# Minibinder design against a bacterial putative acetyltransferase

A helical glutamate sat at the centre of the site on this bacterial putative acetyltransferase, flanked by aspartates and arginines, with a leucine-bearing loop nearby. Every structure and binding effect described here was computed by a predictive model, and none was measured.

Target sequence: MLTFRDATVADAPALYEAERATAGITGHLVSEPDELSLASFVDRINELSDGRGKYLVAEKSGILVGHASLCPMLLRNTAHVVKLDICVHPGHTSQGHGRAILSALVEWARGRPGPLKIELLVRSVNEHAIALYRSAGFAEEGRLRKRVRLADGSFCDDLCMALFVDHRS

Starting 70-residue binder: SRREVAARVIERVVRERFGDSPAARRLAERGAEVFAKSGVVEEYPTDEELDEAFAPRLRAMAQRYEISPL

Backbone model:
């Protein structure tokens, strides 16, 4: 059974290491492992701690299995848009954790008046994630061609996908 | 105060690297708020050390907010 809680600064080393390990997997993250920094994870946790966004971790039997965030855009006229990032930690994939984490964030957004649109970018080669987002009601809004160079020298696109949050009583 | 100095350094770094658009100005404001929580301001006594500390963190924030560098 997964449990969810807000990320704290104490989590930052574990989240950093998980993303570094994931960044070593071709086509999953844009960043190389050496482009990530622990300080940026601390900053992001602090940034989202004021309730305008959400940064959560997923645990199973006391072990971190994933983390995710919703971060509102900066300008007033775009602040209803929240950007989604999800990372299921290495060794915990293919167990439904991505779906559970995604559902938790969507429910958080539905419970608040501010978020109206959830946006994400997903590598075109990540068919599993694309299928997950589609099954959750996300629709493609665009494609950024040749956005990411893969380790073998070929390119993949980023798909722009979105879900509109329904708050109607 | 160190907070006021740090805010000015952040503004300069953002202006030099991302420009003076409304989004860039908001990035500078958000950076100042976030970095105050992290204690970075108190850790680095000189403006040059603050500049070096803030630049990569501001770049990471800008990337998340889809703010392009100059």

That glutamate, Glu47, faced the binder's second and third helices. Each step altered the parent, meaning the best design up to that point.

## Ala23 to Asn and Val34 to Ile

In the binder's second helix, Ala23 grazed target Leu74 and Leu75, while Val34 rested against target Asp43 and Glu47. The variant's predicted binding underperformed the parent's, so it was dropped. No reliable pose emerged, but a polar group beside the leucines or extra bulk against the target helix may have fitted poorly.

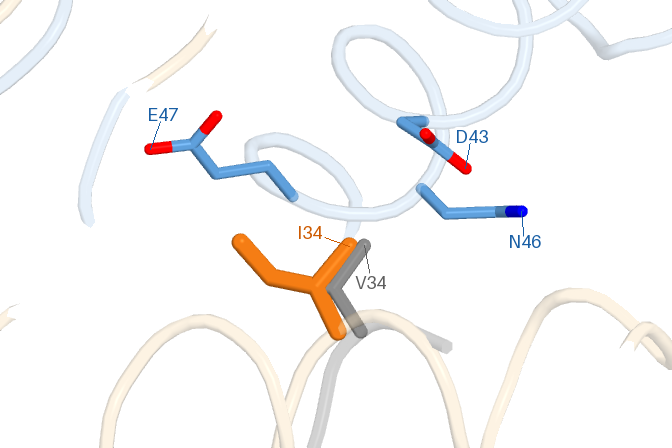
Val34 to Ile near target Asp43, Asn46 and Glu47, with the old side chain gray, the new one orange and target residues blue. Only one of the repeated predictions is pictured each time, with dashes for its possible hydrogen bonds; the text goes by what most predictions agree on, which may be fewer bonds.

## Lys37 to Asp and Glu66 to Trp

Binder Lys37 hydrogen-bonded to target Ser49 and the Asn46 backbone, and binder Glu66, in a loop, formed a salt bridge with target Lys83. The modelled interaction was greatly weakened, and the parent stayed. The variant could not be placed with confidence. It probably suffered from adding an acid to an acidic neighbourhood, losing the salt bridge, or both.

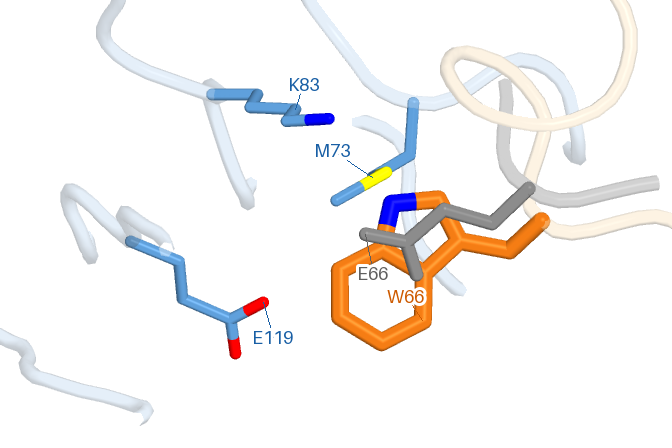
Glu66 to Trp near target Met73, Lys83 and Glu119.

## Arg26 to Val and Val34 to Leu

Arg26, in the binder's second helix, touched target Leu74 close to the like-charged Arg52, and binder Val34 met target Asp43 and Glu47. The pair was predicted to reduce affinity and was discarded. Val26 still touched Leu74, while Leu34 additionally reached target Asn46. Binder Tyr65 gained a hydrogen bond to Arg52, but binder Arg30 lost its links to the target's Asp50, Leu74 and Glu47 backbone. As in the first step, a larger residue at position 34 may have disturbed the fit.

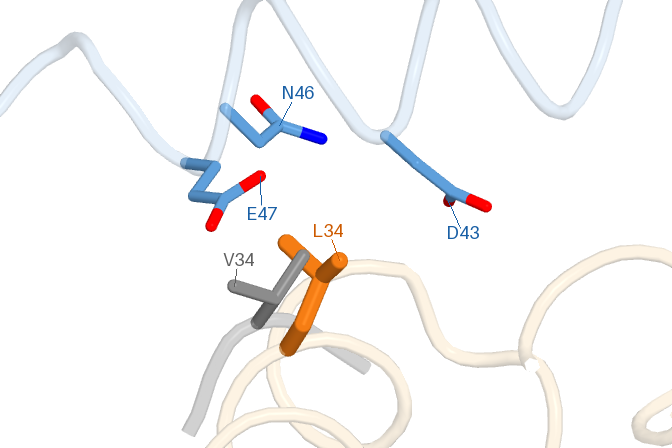
Val34 to Leu near target Asp43, Asn46 and Glu47.

## Arg26 to Ala and Glu33 to Asp

Binder Arg26 lay against target Leu74 near Arg52, whereas Glu33, on the same binder helix, had no steady contact. The predicted affinity exceeded the parent's, and both substitutions were carried forward. Ala26 kept the leucine contact without the positive charge, plausibly easing repulsion, although Asp33 sat near the like-charged target Asp50. Binder Lys37 took over the Asp50 salt bridge from Arg30 and released target Ser49. Arg30 settled against target Glu47 and Arg52, giving up its backbone hydrogen bond. Neither substitution was tested alone.

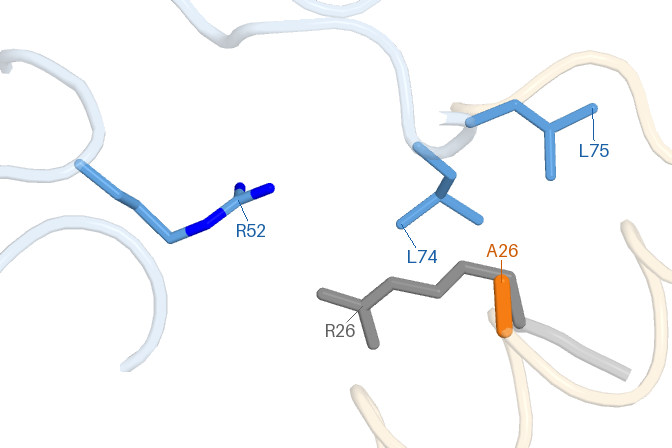
Arg26 to Ala near target Arg52, Leu74 and Leu75.

## Tyr65 to Gln and Glu66 to Phe

Tyr65, in the binder's third helix, hydrogen-bonded to target Glu47 and Arg52 and lay against Glu47, Cys71, Met73 and Leu74. Its neighbour Glu66 paired with target Lys83. The variant's computed binding fell far below the parent's, and it was dropped. With no dependable pose, the lost aromatic packing and the lost charge pair were both possible causes.

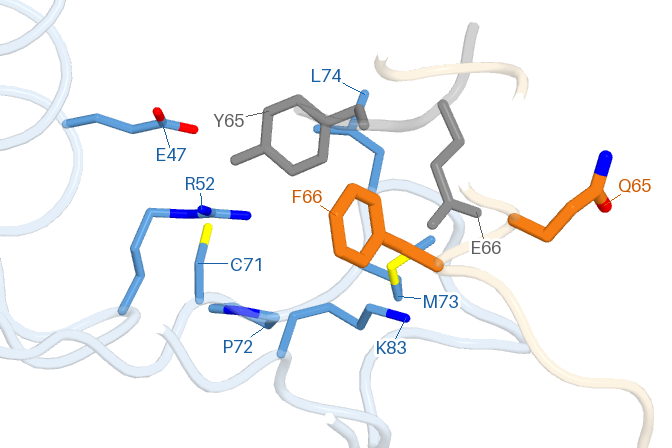
Tyr65 to Gln and Glu66 to Phe, overlaid on the parent's pose, near target Glu47, Cys71, Leu74 and Lys83.

## Arg30 to Trp and Tyr65 to Gln

Binder Arg30, in the second helix, and Tyr65 both contacted target Glu47, Arg52 and Leu74. The predicted interaction was much weaker, so the parent was retained. The binding mode was uncertain. Tryptophan may have crowded this patch, and glutamine, though able to hydrogen-bond, lacks tyrosine's reach and broad ring.

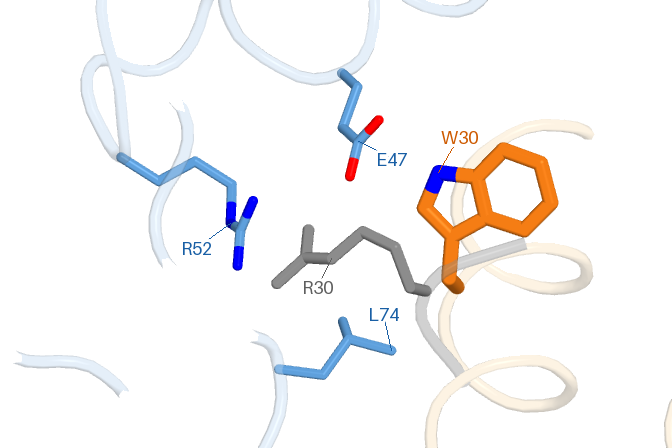
Arg30 to Trp, overlaid on the parent's pose, near target Glu47, Arg52 and Leu74.

## Phe35 to Tyr and Lys37 to Glu

On the binder's second helix, Phe35 touched target Asp43, and Lys37 engaged target Asn46 and Asp50. These substitutions were predicted to reduce affinity sharply and were not kept. No clear pose resulted. An acid at position 37 had again accompanied a large loss, consistent with repulsion from Asp50, though the added tyrosine hydroxyl could also have contributed.

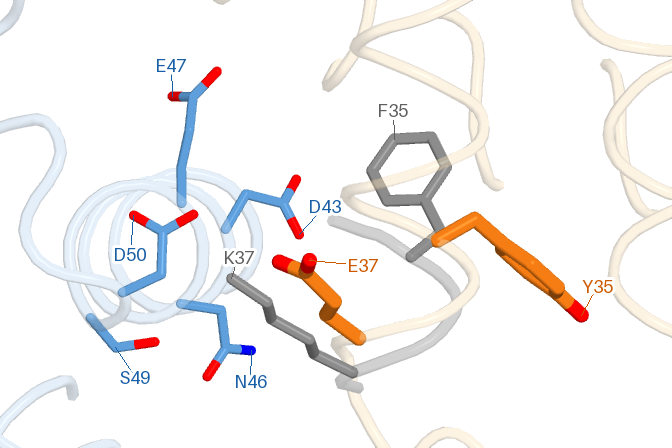
Lys37 to Glu and Phe35 to Tyr near target Asp43, Asn46, Glu47, Ser49 and Asp50.

## Arg30 to Asp and Tyr65 to Val

Binder Arg30 and Tyr65 shared the target surface around Glu47 and Leu74. The expected affinity trailed the parent's by a wide margin, and the variant was set aside. Its placement was unreliable, but aspartate probably repelled Glu47, and valine could supply neither a hydroxyl nor a ring.

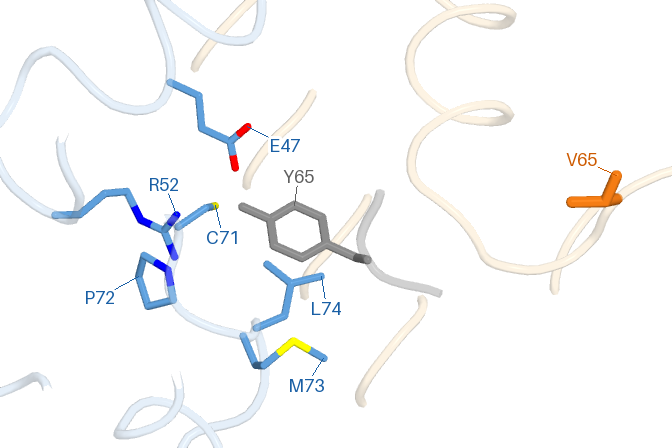
Tyr65 to Val, overlaid on the parent's pose, near target Glu47, Arg52, Cys71 and Leu74.

## Lys37 to Leu and Glu66 to Pro

Binder Lys37 and Glu66 formed salt bridges with target Asp50 and Lys83, respectively. In predicted binding, the variant greatly underperformed the parent, which stayed. No trustworthy pose was found. Neither replacement could form a salt bridge, suggesting that losing these pairings was costly even without new repulsion, although proline may also have distorted the loop.

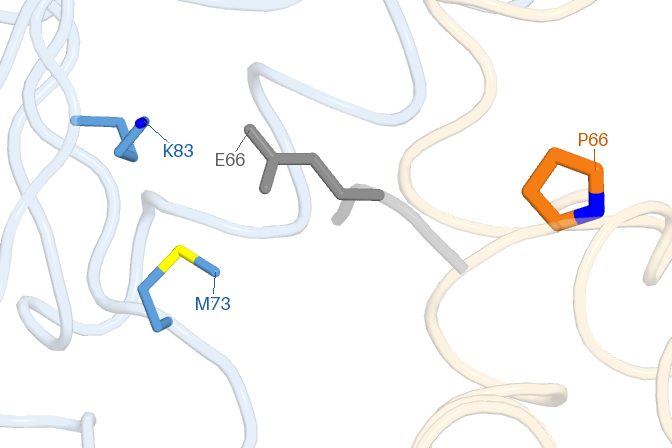
Glu66 to Pro, overlaid on the parent's pose, near target Met73 and Lys83.

## Gly31 to Ala and Leu70 to Arg

Neither Gly31, in the binder's second helix, nor its terminal Leu70 made steady contact with the target. The modelled interaction was strengthened, and this variant became the parent. The new residues also lacked steady contacts. Elsewhere, binder Arg57 gained a contact with target Ala39, and binder Tyr65 lost one with target Met73. These shifts did not clearly explain the gain. Alanine may have steadied the helix, or arginine may have complemented the acidic site from a distance.

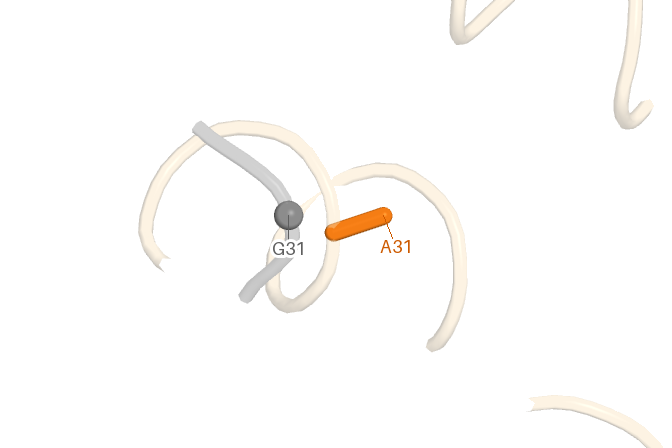
Gly31 to Ala, with no target residue close enough to draw.

## Pro45 to Gly and Ala55 to Pro

Binder Pro45, in a loop, and Ala55, in the third helix, had no lasting target contacts. The pair was predicted to reduce affinity greatly and was discarded. The pose was unresolved. Proline lacks a backbone amide hydrogen and may have broken the helix, while glycine could have loosened the loop.

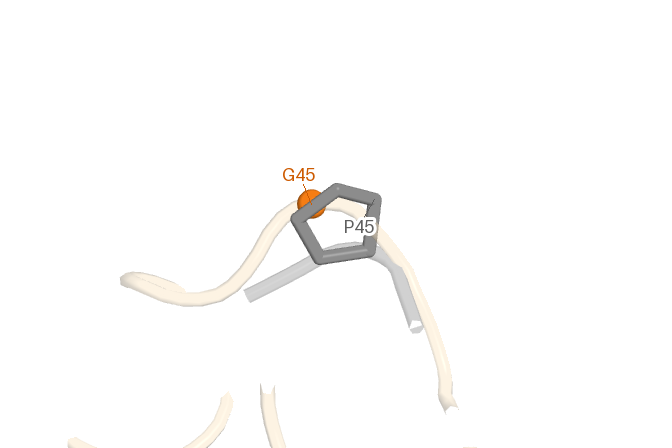
Pro45 to Gly, overlaid on the parent's pose, with no target residue nearby.

## Glu43 to Leu and Ala55 to Pro

The binder's loop residue Glu43, like Ala55, had no steady partner on the target. The computed affinity lagged far behind the parent's, and the variant was dropped. Again no reliable pose emerged. Proline at position 55 was common to this step and the previous one, making helix disruption the simplest inference.

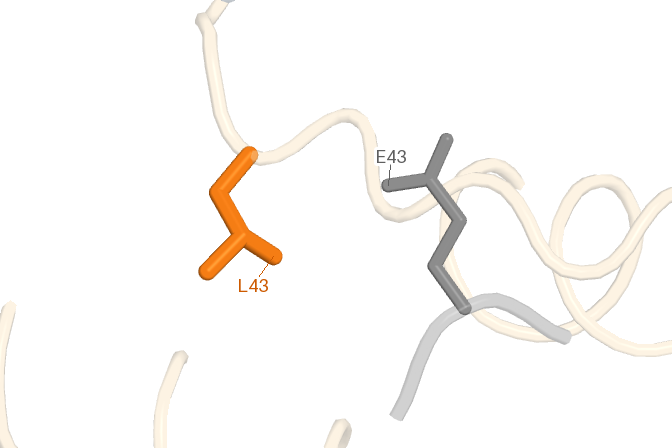
Glu43 to Leu, overlaid on the parent's pose, with no target residue nearby.

## Arg57 to Pro and Met61 to Gln

In the binder's third helix, Arg57 touched target Ala39 and formed a salt bridge with Asp43, while Met61 only brushed target Glu47. The variant's predicted binding was far poorer than the parent's, so it was not kept. Its position on the target was uncertain. Proline removed a paired charge and probably strained the helix, though the glutamine's share remained unknown.

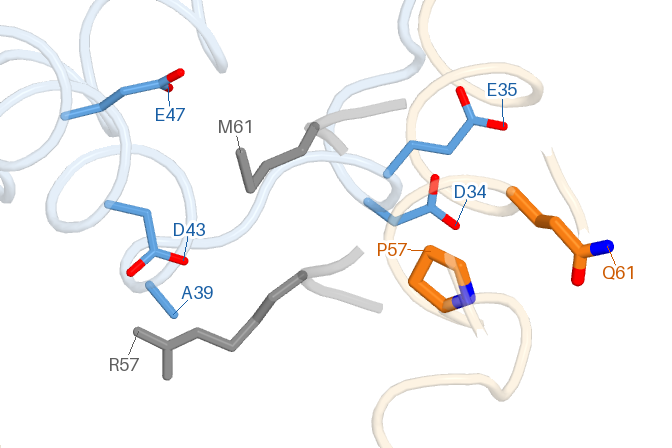
Arg57 to Pro and Met61 to Gln, overlaid on the parent's pose, near target Ala39, Asp43 and Glu47.

## Pro45 to Gly and Asp51 to Glu

Binder Pro45 and Asp51, the latter in the third helix, made no steady target contacts. The predicted interaction was strengthened, and both substitutions were kept. Neither new residue engaged the target, and binder Tyr65 lost its hydrogen bond to target Arg52, so contacts did not explain the gain. Glycine was evidently tolerated here, which further implicated Pro55 in the earlier loss.

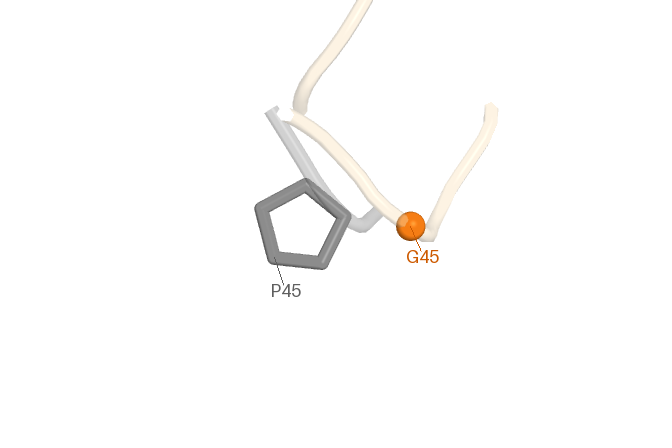
Pro45 to Gly, with no target residue close enough to draw.

## Arg64 to Val and Glu66 to Ala

Arg64, in the binder's third helix, formed a salt bridge with target Glu47 while leaning on the like-charged Arg44, and binder Glu66 paired with target Lys83. The substitutions were predicted to cut affinity severely, and the parent stayed. No dependable pose emerged. Losing the salt bridges probably outweighed any relief of repulsion from Arg44.

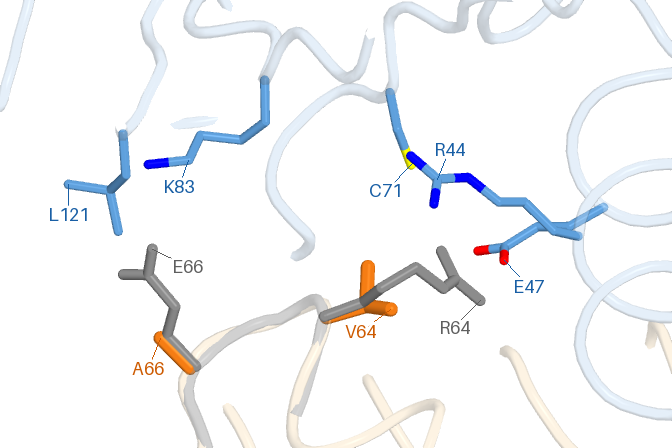
Arg64 to Val and Glu66 to Ala, overlaid on the parent's pose, near target Arg44, Glu47 and Lys83.

## Phe35 to Leu and Arg64 to His

Binder Phe35 rested on target Asp43, and binder Arg64 contacted target Arg44 and Glu47. The predicted affinity trailed far behind the parent's, and the variant was discarded. Leu35 made no steady contact. His64 touched target Arg44, Cys71 and Lys83, with a hydrogen bond to Arg44 and a backbone one to Lys83, but lacked the Glu47 salt bridge. Binder Tyr65 also bonded to Arg44. Meanwhile, binder Ser38 lost its hydrogen bonds to target Asp43 and Asn46, and binder Lys37 no longer lay against Asn46. The new contacts apparently could not compensate for those lost along the target helix.

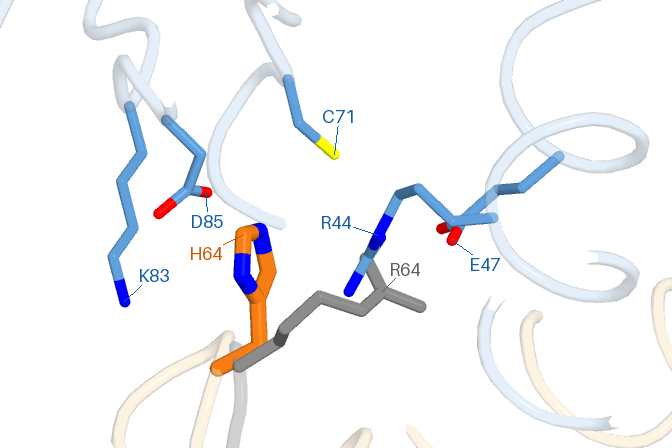
Arg64 to His near target Arg44, Glu47, Cys71, Lys83 and Asp85.

## The accumulated substitutions

The best design combined Arg26 to Ala, Gly31 to Ala, Glu33 to Asp, Pro45 to Gly, Asp51 to Glu and Leu70 to Arg. Its predicted binding was far better than the starting design's, and its interface was modelled with confidence.

Final sequence: SRREVAARVIERVVRERFGDSPAARALAERAADVFAKSGVVEEYGTDEELEEAFAPRLRAMAQRYEISPR

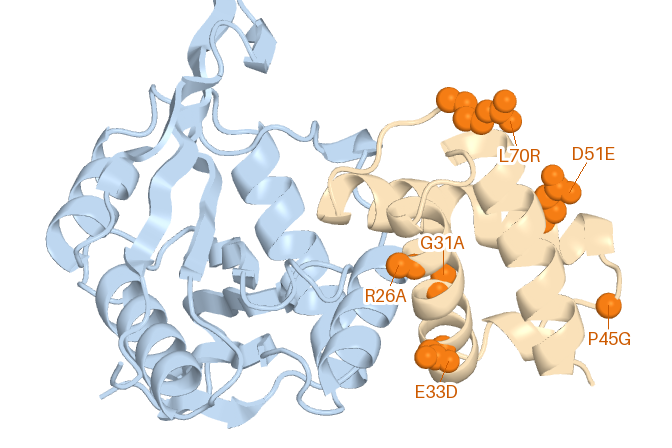
The final complex, with the target pale blue, the binder pale orange and side chains that differ from the start as orange spheres.

The predictions favored a binder that matched the site's charges: Arg30 and Arg64 with target Glu47, Lys37 with target Asp50, Arg57 with target Asp43, and Glu66 with target Lys83. They also favored an aromatic hydrogen-bond donor, Tyr65, across target Glu47, Cys71 and Leu74, and a small, neutral residue at binder position 26 beside Leu74. Against the target helix, the preferred binder kept a compact Val34, an aromatic Phe35 and a hydrogen-bonding Ser38.

The predictions disfavored variants with acids at binder positions 30 or 37, extra bulk at 34, no ring at 65, no charge at 64 or 66, or proline within the third helix. Because substitutions always came in pairs, each of these preferences remained an inference. The predicted gains came from changes at the rim of the interface or away from it, with the central side chains left in place.